# Substitutions in a minibinder against a bacterial DUF7689 protein

The target was a bacterial DUF7689 domain-containing protein. Its site took in the N-terminal helix, several strands with their connecting loops, and a short helix further along the chain.

Target sequence: MESLVEVFGGLDYEPCGNNGLESGFEKIALYERDGRFEHAALQTSTGRWRSKMGEGPVIEHPSPESLADGMYGNPTILMRRRRG

Starting minibinder, 94 residues: QTIVADKKQIKKFQKNYGSKPFYLHLQKDKNNNLVHVEVGKSPKPSKVPKGYKEKTIPFKNKKGFGGFESSEDLVKFLMSLSKSEREKVVKKIL

Structure prediction before any mutation:
């Protein structure tokens, strides 16, 4: 997980403490199961979230917790950056 | 297409796709520019134009995408990219 934080840090993301919509920012949630990265979800401009389901569809869901406690584990890291 | 998914549909999508191997296929042109990024279920890439370089990165294998080797390979690859290239790849897998 720490290495993924560095990867997104290189894209101007910084850790943040909540999944709420913040004006001028965009957010990601990094999912972890057994200490390993499993998935990332992207916050949309409305505050809802999008997830690429592997080779499957992009889905939209209300929060990072919508995909929690499943095959992707849990959203343990939130990061934000300024919208370009 | 983006699908607005309820809780039941989310479980279905995770079951159908969450444990299956999938692959990131990348192509660089003759000038070493990243020009193609695709996600697919096959370890073999789509047809690669003559003179282009191809790289395939597994997101899942027997250890899964969260497996040490898959996550480590992805991180090494992403860290090797320029900021703009990394942005393109991330946009395709998110």
């Amino acid at each position: 997980m720490e290495s993924l934080v560095e990867v997104f840090g290189g894209l101007d993301y910084e850790p943040c403490g909540n999944n709420g919509l913040e004006s001028g920012f965009e957010k990601i949630a990094l999912y972890e199961r057994d200490g390993r990265f499993e998935h990332a979800a992207l916050q949309t401009s409305t505050g809802r979230w999008r997830s690429k389901m592997g080779e499957g569809p992009v889905i939209e869901h209300p929060s990072p917790e919508s995909l929690a406690d499943g095959m992707y584990g849990n959203p343990t890291i939130l990061m934000r950056r300024r919208r370009g | 297409q983006t699908i607005v998914a309820d809780k039941k549909q989310i479980k279905k999508f995770q079951k159908n796709y969450g444990s299956k191997p999938f692959y990131l296929h990348l192509q660089k042109d003759k000038n070493n520019n990243l020009v193609h990024v695709e996600v697919g279920k096959s370890p073999k890439p789509s047809k690669v134009p003559k003179g282009y370089k191809e790289k395939t990165i597994p997101f899942k294998n027997k250890k899964g995408f969260g497996g040490f080797e898959s996550s480590e390979d992805l991180v090494k690859f992403l860290m090797s990219l320029s900021k703009s290239e990394r942005e393109k790849v991330v946009k395709k897998i998110l």

All structures and binding outcomes here were computed, and none was measured.

In the starting model, binder I3 and A5 made backbone hydrogen bonds to the target strand at V58 and E60. Binder helix 1 and the loop after it covered target M53, P57, I59 and L67, while helices 2 and 3 lay against the target's N-terminal helix. Substitutions always refer to the binder, and each mutant was made from the best design so far.

## 1. G67R

G67R, in a loop, was predicted to be tolerated, with no clear benefit. Neither glycine nor arginine held a lasting contact with the target, so the added charge apparently found no partner. Binder L74 picked up target F37, but the starting design was retained.

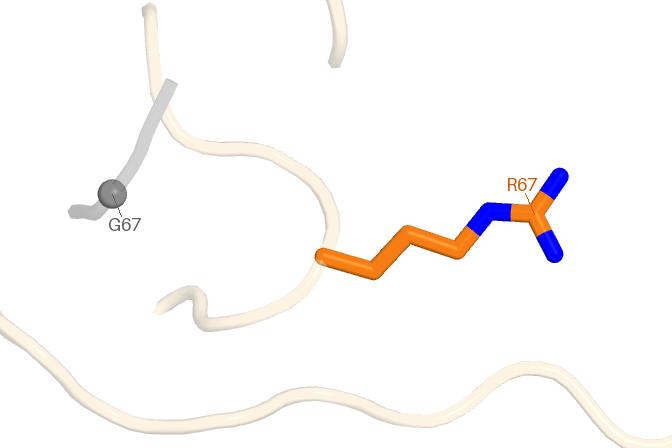
G67R, with the old binder laid onto the new pose and no target residue near enough to draw; close-ups show old side chains in gray, new ones in orange and target residues in blue. Only one of the repeated predictions is pictured each time, with dashes for its possible hydrogen bonds; the description keeps to bonds found in a majority of the models.

## 2. L94I

L94I, at the C-terminus, gave a predicted gain and was carried forward. Leucine had rested against target F8 and A40. Isoleucine kept A40, gave up F8 and made a backbone-to-backbone hydrogen bond with target K52, while binder S71 gained a hydrogen bond to the backbone of target F37. The two side chains are equal in size, so the branching may have seated the chain end better.

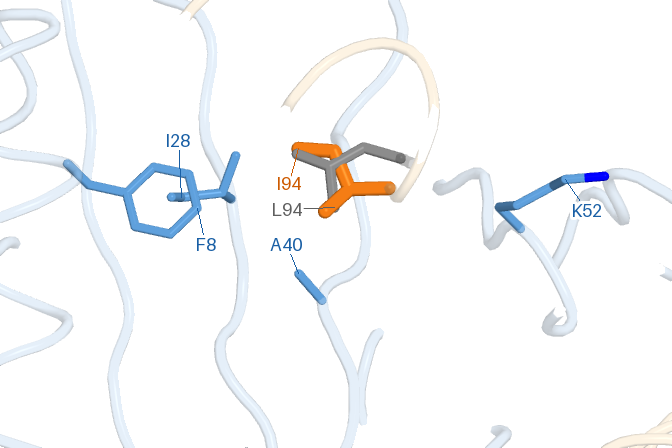
L94I beside target F8, I28, A40 and K52.

## 3. K41I

The loop substitution K41I was predicted to weaken binding and was dropped. Both side chains lay against target E55, but binder F22 lost its contact with that glutamate, while binder F65 gained one with target F37. The lysine had made no salt bridge, though its charge may have suited an acidic neighbour in this version of the binder.

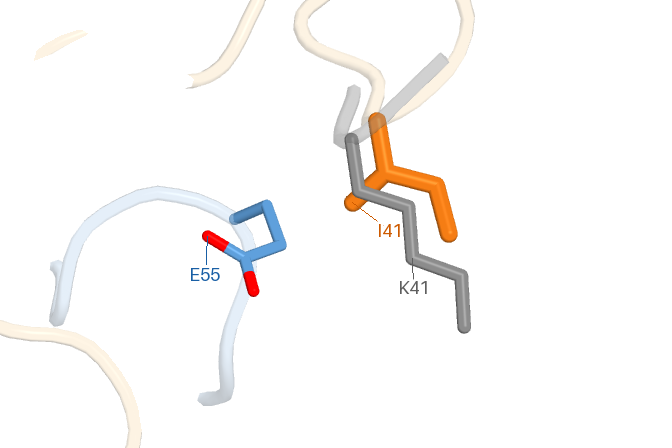
K41I next to target E55.

## 4. K41L

Predicted affinity was also lower with K41L, so lysine stayed. Leucine still touched target E55, but binder Y17 no longer did, and a new contact between binder I94 and target L42 did not compensate. Each aliphatic replacement had cost E55 an aromatic neighbour, suggesting that the packing around it was easily disturbed in this design.

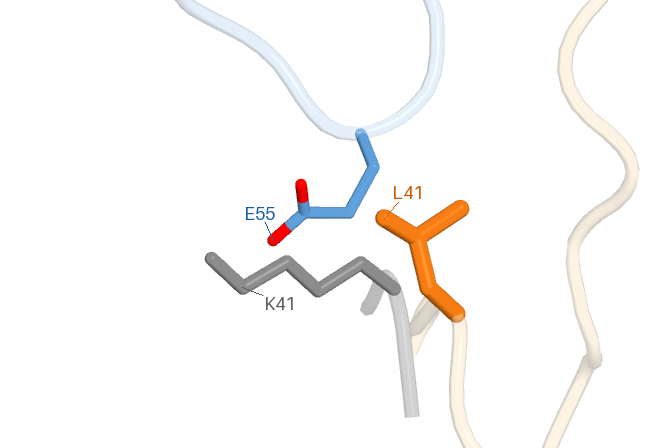
K41L next to target E55.

## 5. V75I

V75I, in helix 2, left predicted affinity about the same and was not kept. Valine had touched target S3, L4 and V7, whereas isoleucine reached only S3 and L4. The hydrogen bond from binder S71 to target F37 also disappeared. The extra carbon seemed to fit without burying anything useful.

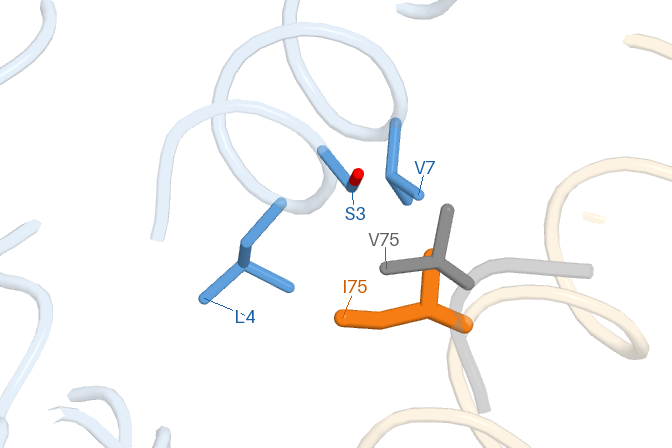
V75I with target S3, L4 and V7.

## 6. Y17H

Y17H, in the loop after helix 1, was predicted to be tolerated. Histidine covered the same target residues as tyrosine (M53, E55, G56 and P57) and added a hydrogen bond to E55. Either ring apparently served, and the new bond may only have replaced one to water. With no advantage to the change, tyrosine remained.

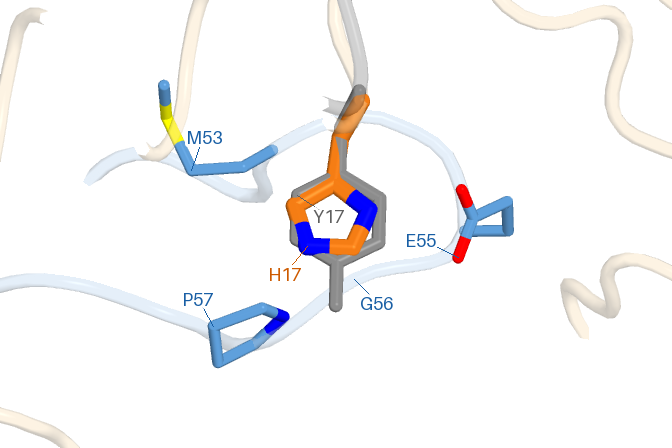
Y17H against target M53, E55, G56 and P57.

## 7. I10G, E87H and I93V

Together, I10G, E87H and I93V produced a large predicted loss and were discarded. In helix 1, I10 had nestled against target S66 and L67, while glycine only grazed M53, I59 and L67. In helix 3, H87 touched target L11 but reduced the salt bridge with target R81 to a hydrogen bond, and position 93 stayed at the fringe of target K52. New interactions elsewhere, including a salt bridge from binder K91 to target E26, did not rescue the mutant.

Glycine removes hydrophobic bulk and tends to destabilize helices, making I10G a plausible cause, but it was never tested alone.

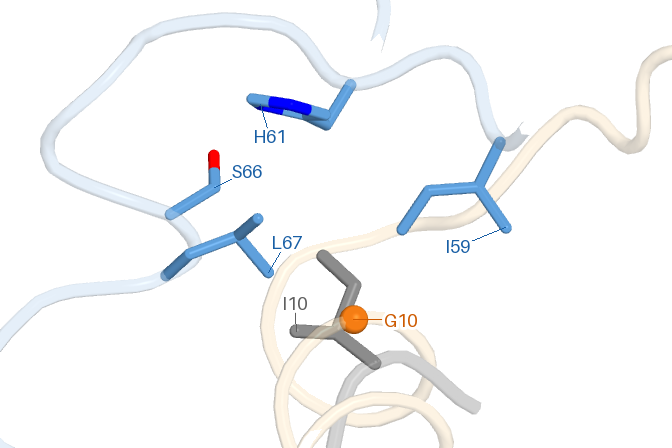
I10G with target I59, H61, S66 and L67.

## 8. F65Y, S70F and I93L

The combination of F65Y, S70F and I93L was predicted to strengthen binding and became the best design so far. Loop positions 65 and 70 had no persistent target contact before or after, and position 93 in helix 3 still only brushed target K52. Binder V39 lost target E55, and binder S71 lost its hydrogen bond to target F37. These contacts did not explain the gain, and this mutant alone could not assign it to any one substitution.

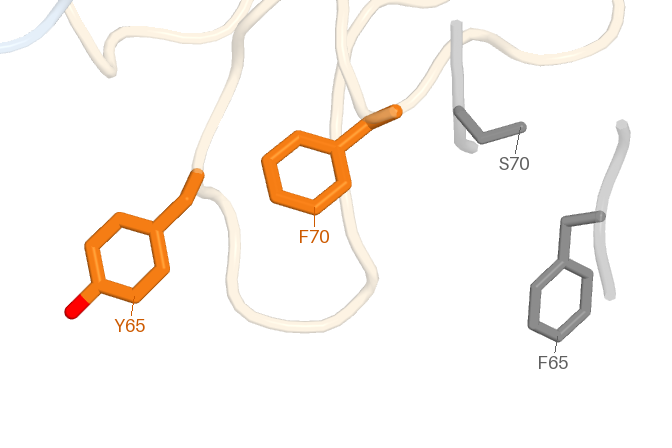
S70F and F65Y, with the old binder superposed on the new pose and no target residue within drawing range.

## 9. V90G

V90G, in helix 3, was predicted to be severely damaging and was rejected. Valine had sat against target F8 and L11, and with glycine the binder could no longer be placed reliably. Because this was a single substitution, it pointed directly at position 90. Glycine probably uncovered the hydrophobic patch and may also have loosened the helix.

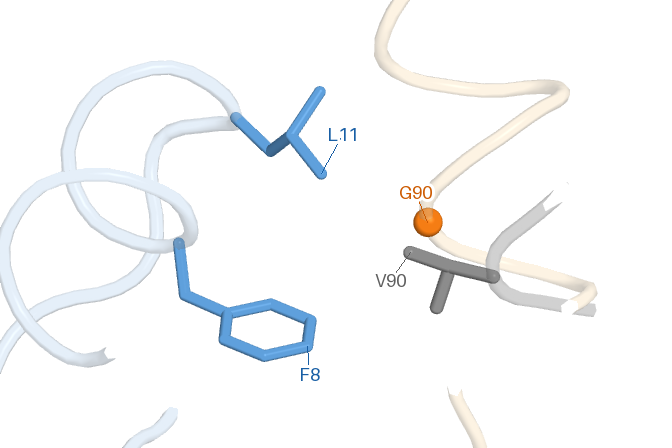
V90G with target F8 and L11.

## 10. F68Y, K83N and R86K

Predicted affinity was far lower with F68Y, K83N and R86K, and none was kept. Loop residue F68 had lain against target F37, E38 and H39, which tyrosine merely skimmed, along with K52 and G54. In helix 3, N83 exchanged a salt bridge with target D12 and contact with L11 for a hydrogen bond to the backbone of target G10. K86 still reached target L11 but lacked the arginine's packing and hydrogen bond at V7.

Even the conservative substitutions thus shed interactions, although the share of each in the loss could not be separated.

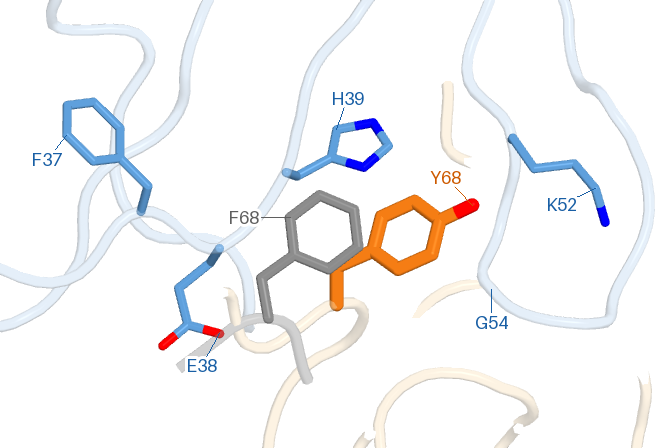
F68Y near target F37, E38, H39, K52 and G54.

## 11. K41I

K41I, now made alongside Y65, F70 and L93, was predicted to be advantageous and was carried forward. Position 41 touched target E55 as before, and the differences lay elsewhere. The backbone of binder G18 gained a hydrogen bond to E55, binder K62 formed a salt bridge with target E38, and binder I10 traded target S66 for I59. Binder Q14 lost its hydrogen bond to target L67, and binder Y17 lost target M53.

The same substitution had been a predicted loss in mutant 3. Its effect therefore seemed to depend on how the rest of the binder settled, more than on any fixed preference of E55 for lysine or isoleucine.

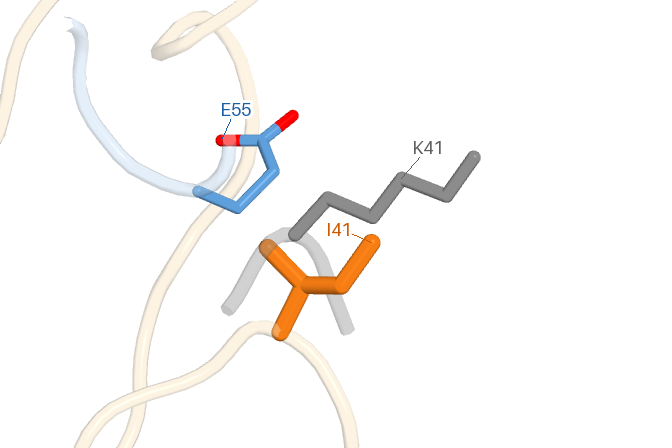
K41I beside target E55.

## 12. V90I

V90I made no appreciable difference to predicted binding, and valine was retained. Isoleucine preserved the contacts from helix 3 to target F8 and L11 and extended to V7. Taken with V90G, this suggested that the position needed a hydrophobic side chain and that valine was already large enough.

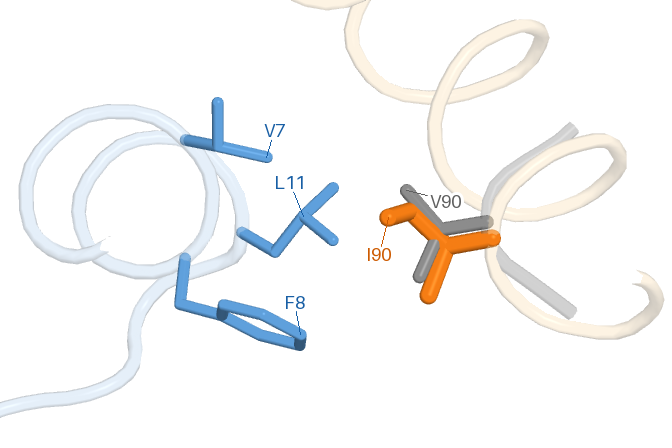
V90I against target V7, F8 and L11.

## 13. G18V

G18V, in the loop after helix 1, brought a predicted loss and was set aside. The glycine backbone had donated a hydrogen bond to target E55, whereas valine had no stable partner. Binder K20 and F22 engaged E55 instead, but binder F13 lost target M53, binder Y17 lost target P57, and binder Y65 lost a hydrogen bond to the backbone of target E38. Glycine may have allowed a loop conformation that a β-branched residue could not easily adopt.

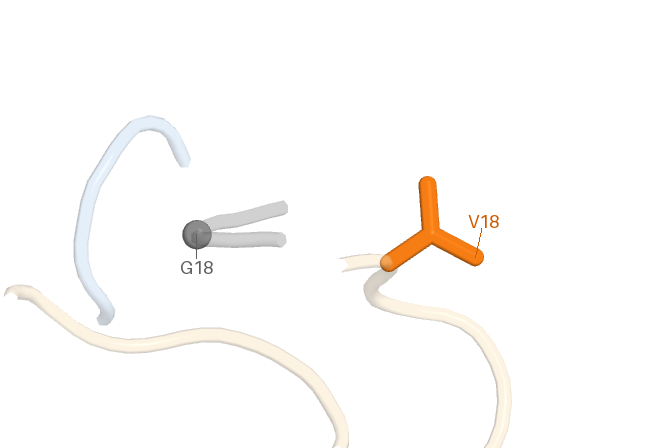
G18V, with the old binder overlaid on the new pose and no target residue close enough to show.

## 14. K62L, R86M and E87I

K62L, R86M and E87I were together predicted to weaken binding greatly and were not adopted. Loop residue K62 had formed a salt bridge with target E38, though close to the like charge of target R36. In helix 3, R86 had hydrogen-bonded to the backbone of target V7, and E87 had paired with target R81.

The mutant gave no trustworthy bound model, so its contacts could not be read. Hydrophobic side chains cannot reproduce those polar interactions, a likely explanation for the group as a whole.

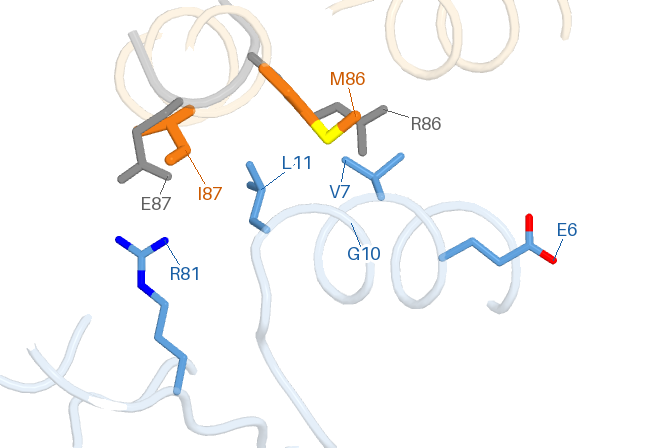
R86M and E87I with target E6, V7, G10, L11 and R81.

## 15. F70S

The reversion F70S caused a large predicted loss, so phenylalanine stayed. In the best design so far, this loop residue had come to rest on target L4. Serine held no such contact, and the binder shifted on the target. Binder G18 lost its hydrogen bond to target E55 and binder Q14 lost target M71, while binder I10, Q14 and Y17 recovered their earlier contacts with target S66, L67 and M53, respectively.

This isolated one substitution from mutant 8 and showed that it mattered, at least with I41 present. The ring may have anchored the arrangement seen in mutant 11.

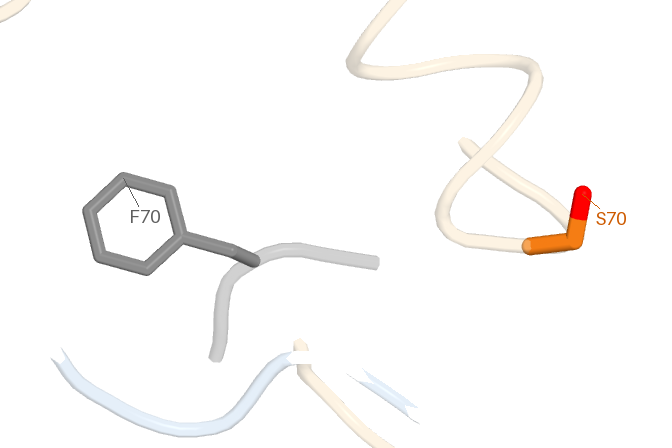
F70S, with the old binder laid onto the new pose and no target residue near enough to include.

## 16. K83R, R86G and L93V

The helix 3 substitutions K83R, R86G and L93V were predicted to be highly damaging and were dropped. No reliable complex emerged. Beforehand, K83 had paired with target D12, R86 had lain across target V7 and L11 while bonding to the V7 backbone, and L93 had scarcely reached target K52. R86G was the most suspect, since it removed a long side chain and put glycine in a helix, but the other two could have contributed.

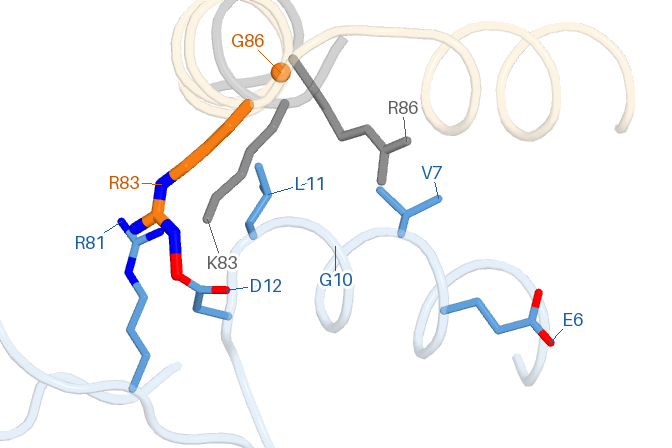
R86G and K83R with target E6, V7, G10, L11, D12 and R81.

## 17. A5V, F68W and I94E

Predicted affinity fell sharply with A5V, F68W and I94E, and the mutant was discarded. Its placement on the target was too uncertain to interpret. All three loop positions had been in the interface: A5 touched target I59 and shared a backbone hydrogen bond with E60, F68 now lay on target K52, G54 and E55, and I94 met target F8 and L42. A charge in that last hydrophobic patch could have been costly, as could extra bulk at either of the other positions.

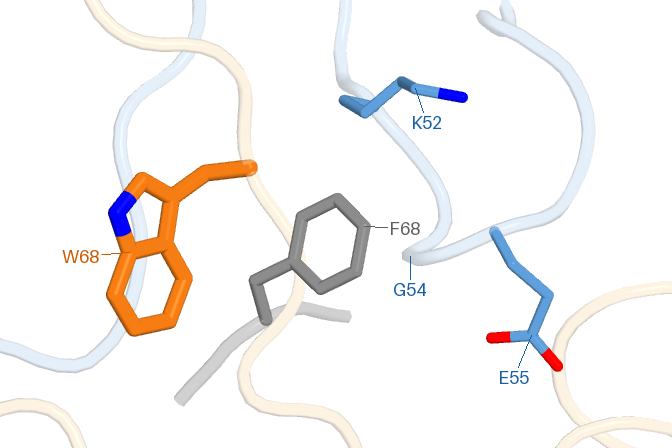
F68W, with the mutant laid onto the earlier design's pose, near target K52, G54 and E55.

## 18. E72Q

E72Q, in helix 2, was predicted to be neutral and was not carried forward. Glutamate had touched target M1, while glutamine made no consistent contact. Neither the charge nor this contact at the target's very terminus appeared to contribute much.

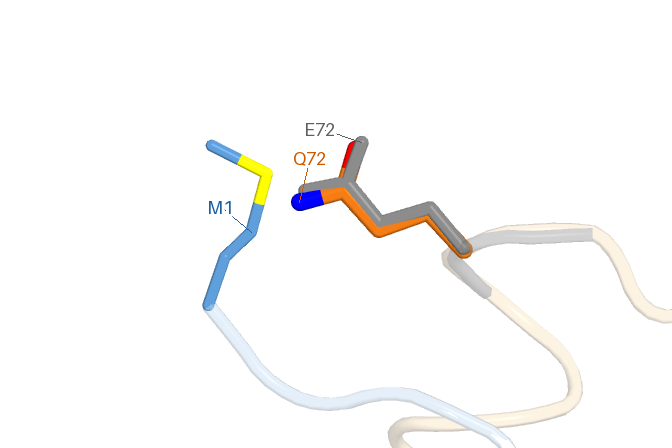
E72Q near target M1.

## The final design and what the predictions favored

The best design overall was mutant 11, carrying K41I, F65Y, S70F, I93L and L94I. Its predicted binding was far better than that of the starting design, and its interface was modelled with confidence.

Final sequence: QTIVADKKQIKKFQKNYGSKPFYLHLQKDKNNNLVHVEVGISPKPSKVPKGYKEKTIPFKNKKGYGGFEFSEDLVKFLMSLSKSEREKVVKKLI

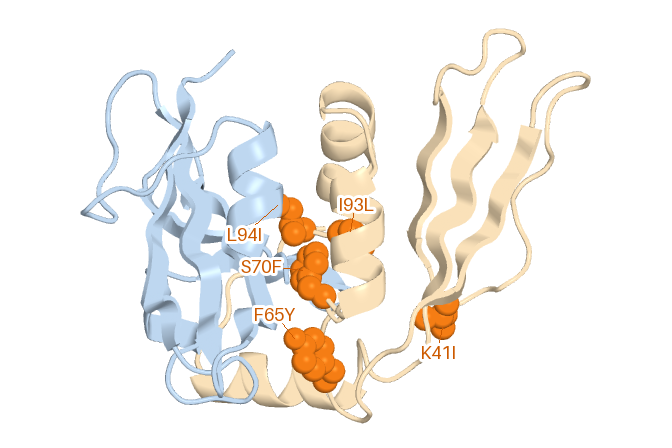
The whole final complex, with the target in pale blue, the binder in pale orange and side chains that differ from the start as orange spheres.

The predictions favored hydrophobic cover for the target's N-terminal helix. Single substitutions supported binder F70 against target L4, valine or isoleucine at binder position 90 against target F8 and L11, and isoleucine over leucine at position 94, which ended beside target F8 and L42. Around this patch, binder K83, R86 and E87 engaged target D12, the V7 backbone and R81, respectively, and further off binder K62 and Y65 met target E38. Keeping these polar residues was favored, though the evidence came only from combined substitutions.

Across the rest of the site, the favored models kept binder I3 and A5 paired with the target strand, hydrophobic I10 and F13 over target I59, and F68 against target K52, G54 and E55. Near E55, they accepted tyrosine or histidine at binder position 17, preferred glycine to valine at 18, and favored isoleucine at 41 only once Y65, F70 and L93 were present.

Extra bulk at binder positions 75 and 90 brought no predicted benefit. The clearest things to avoid were stripping the hydrophobic side chain from position 70 or 90, placing valine at 18, and replacing several of the charged interface residues at once.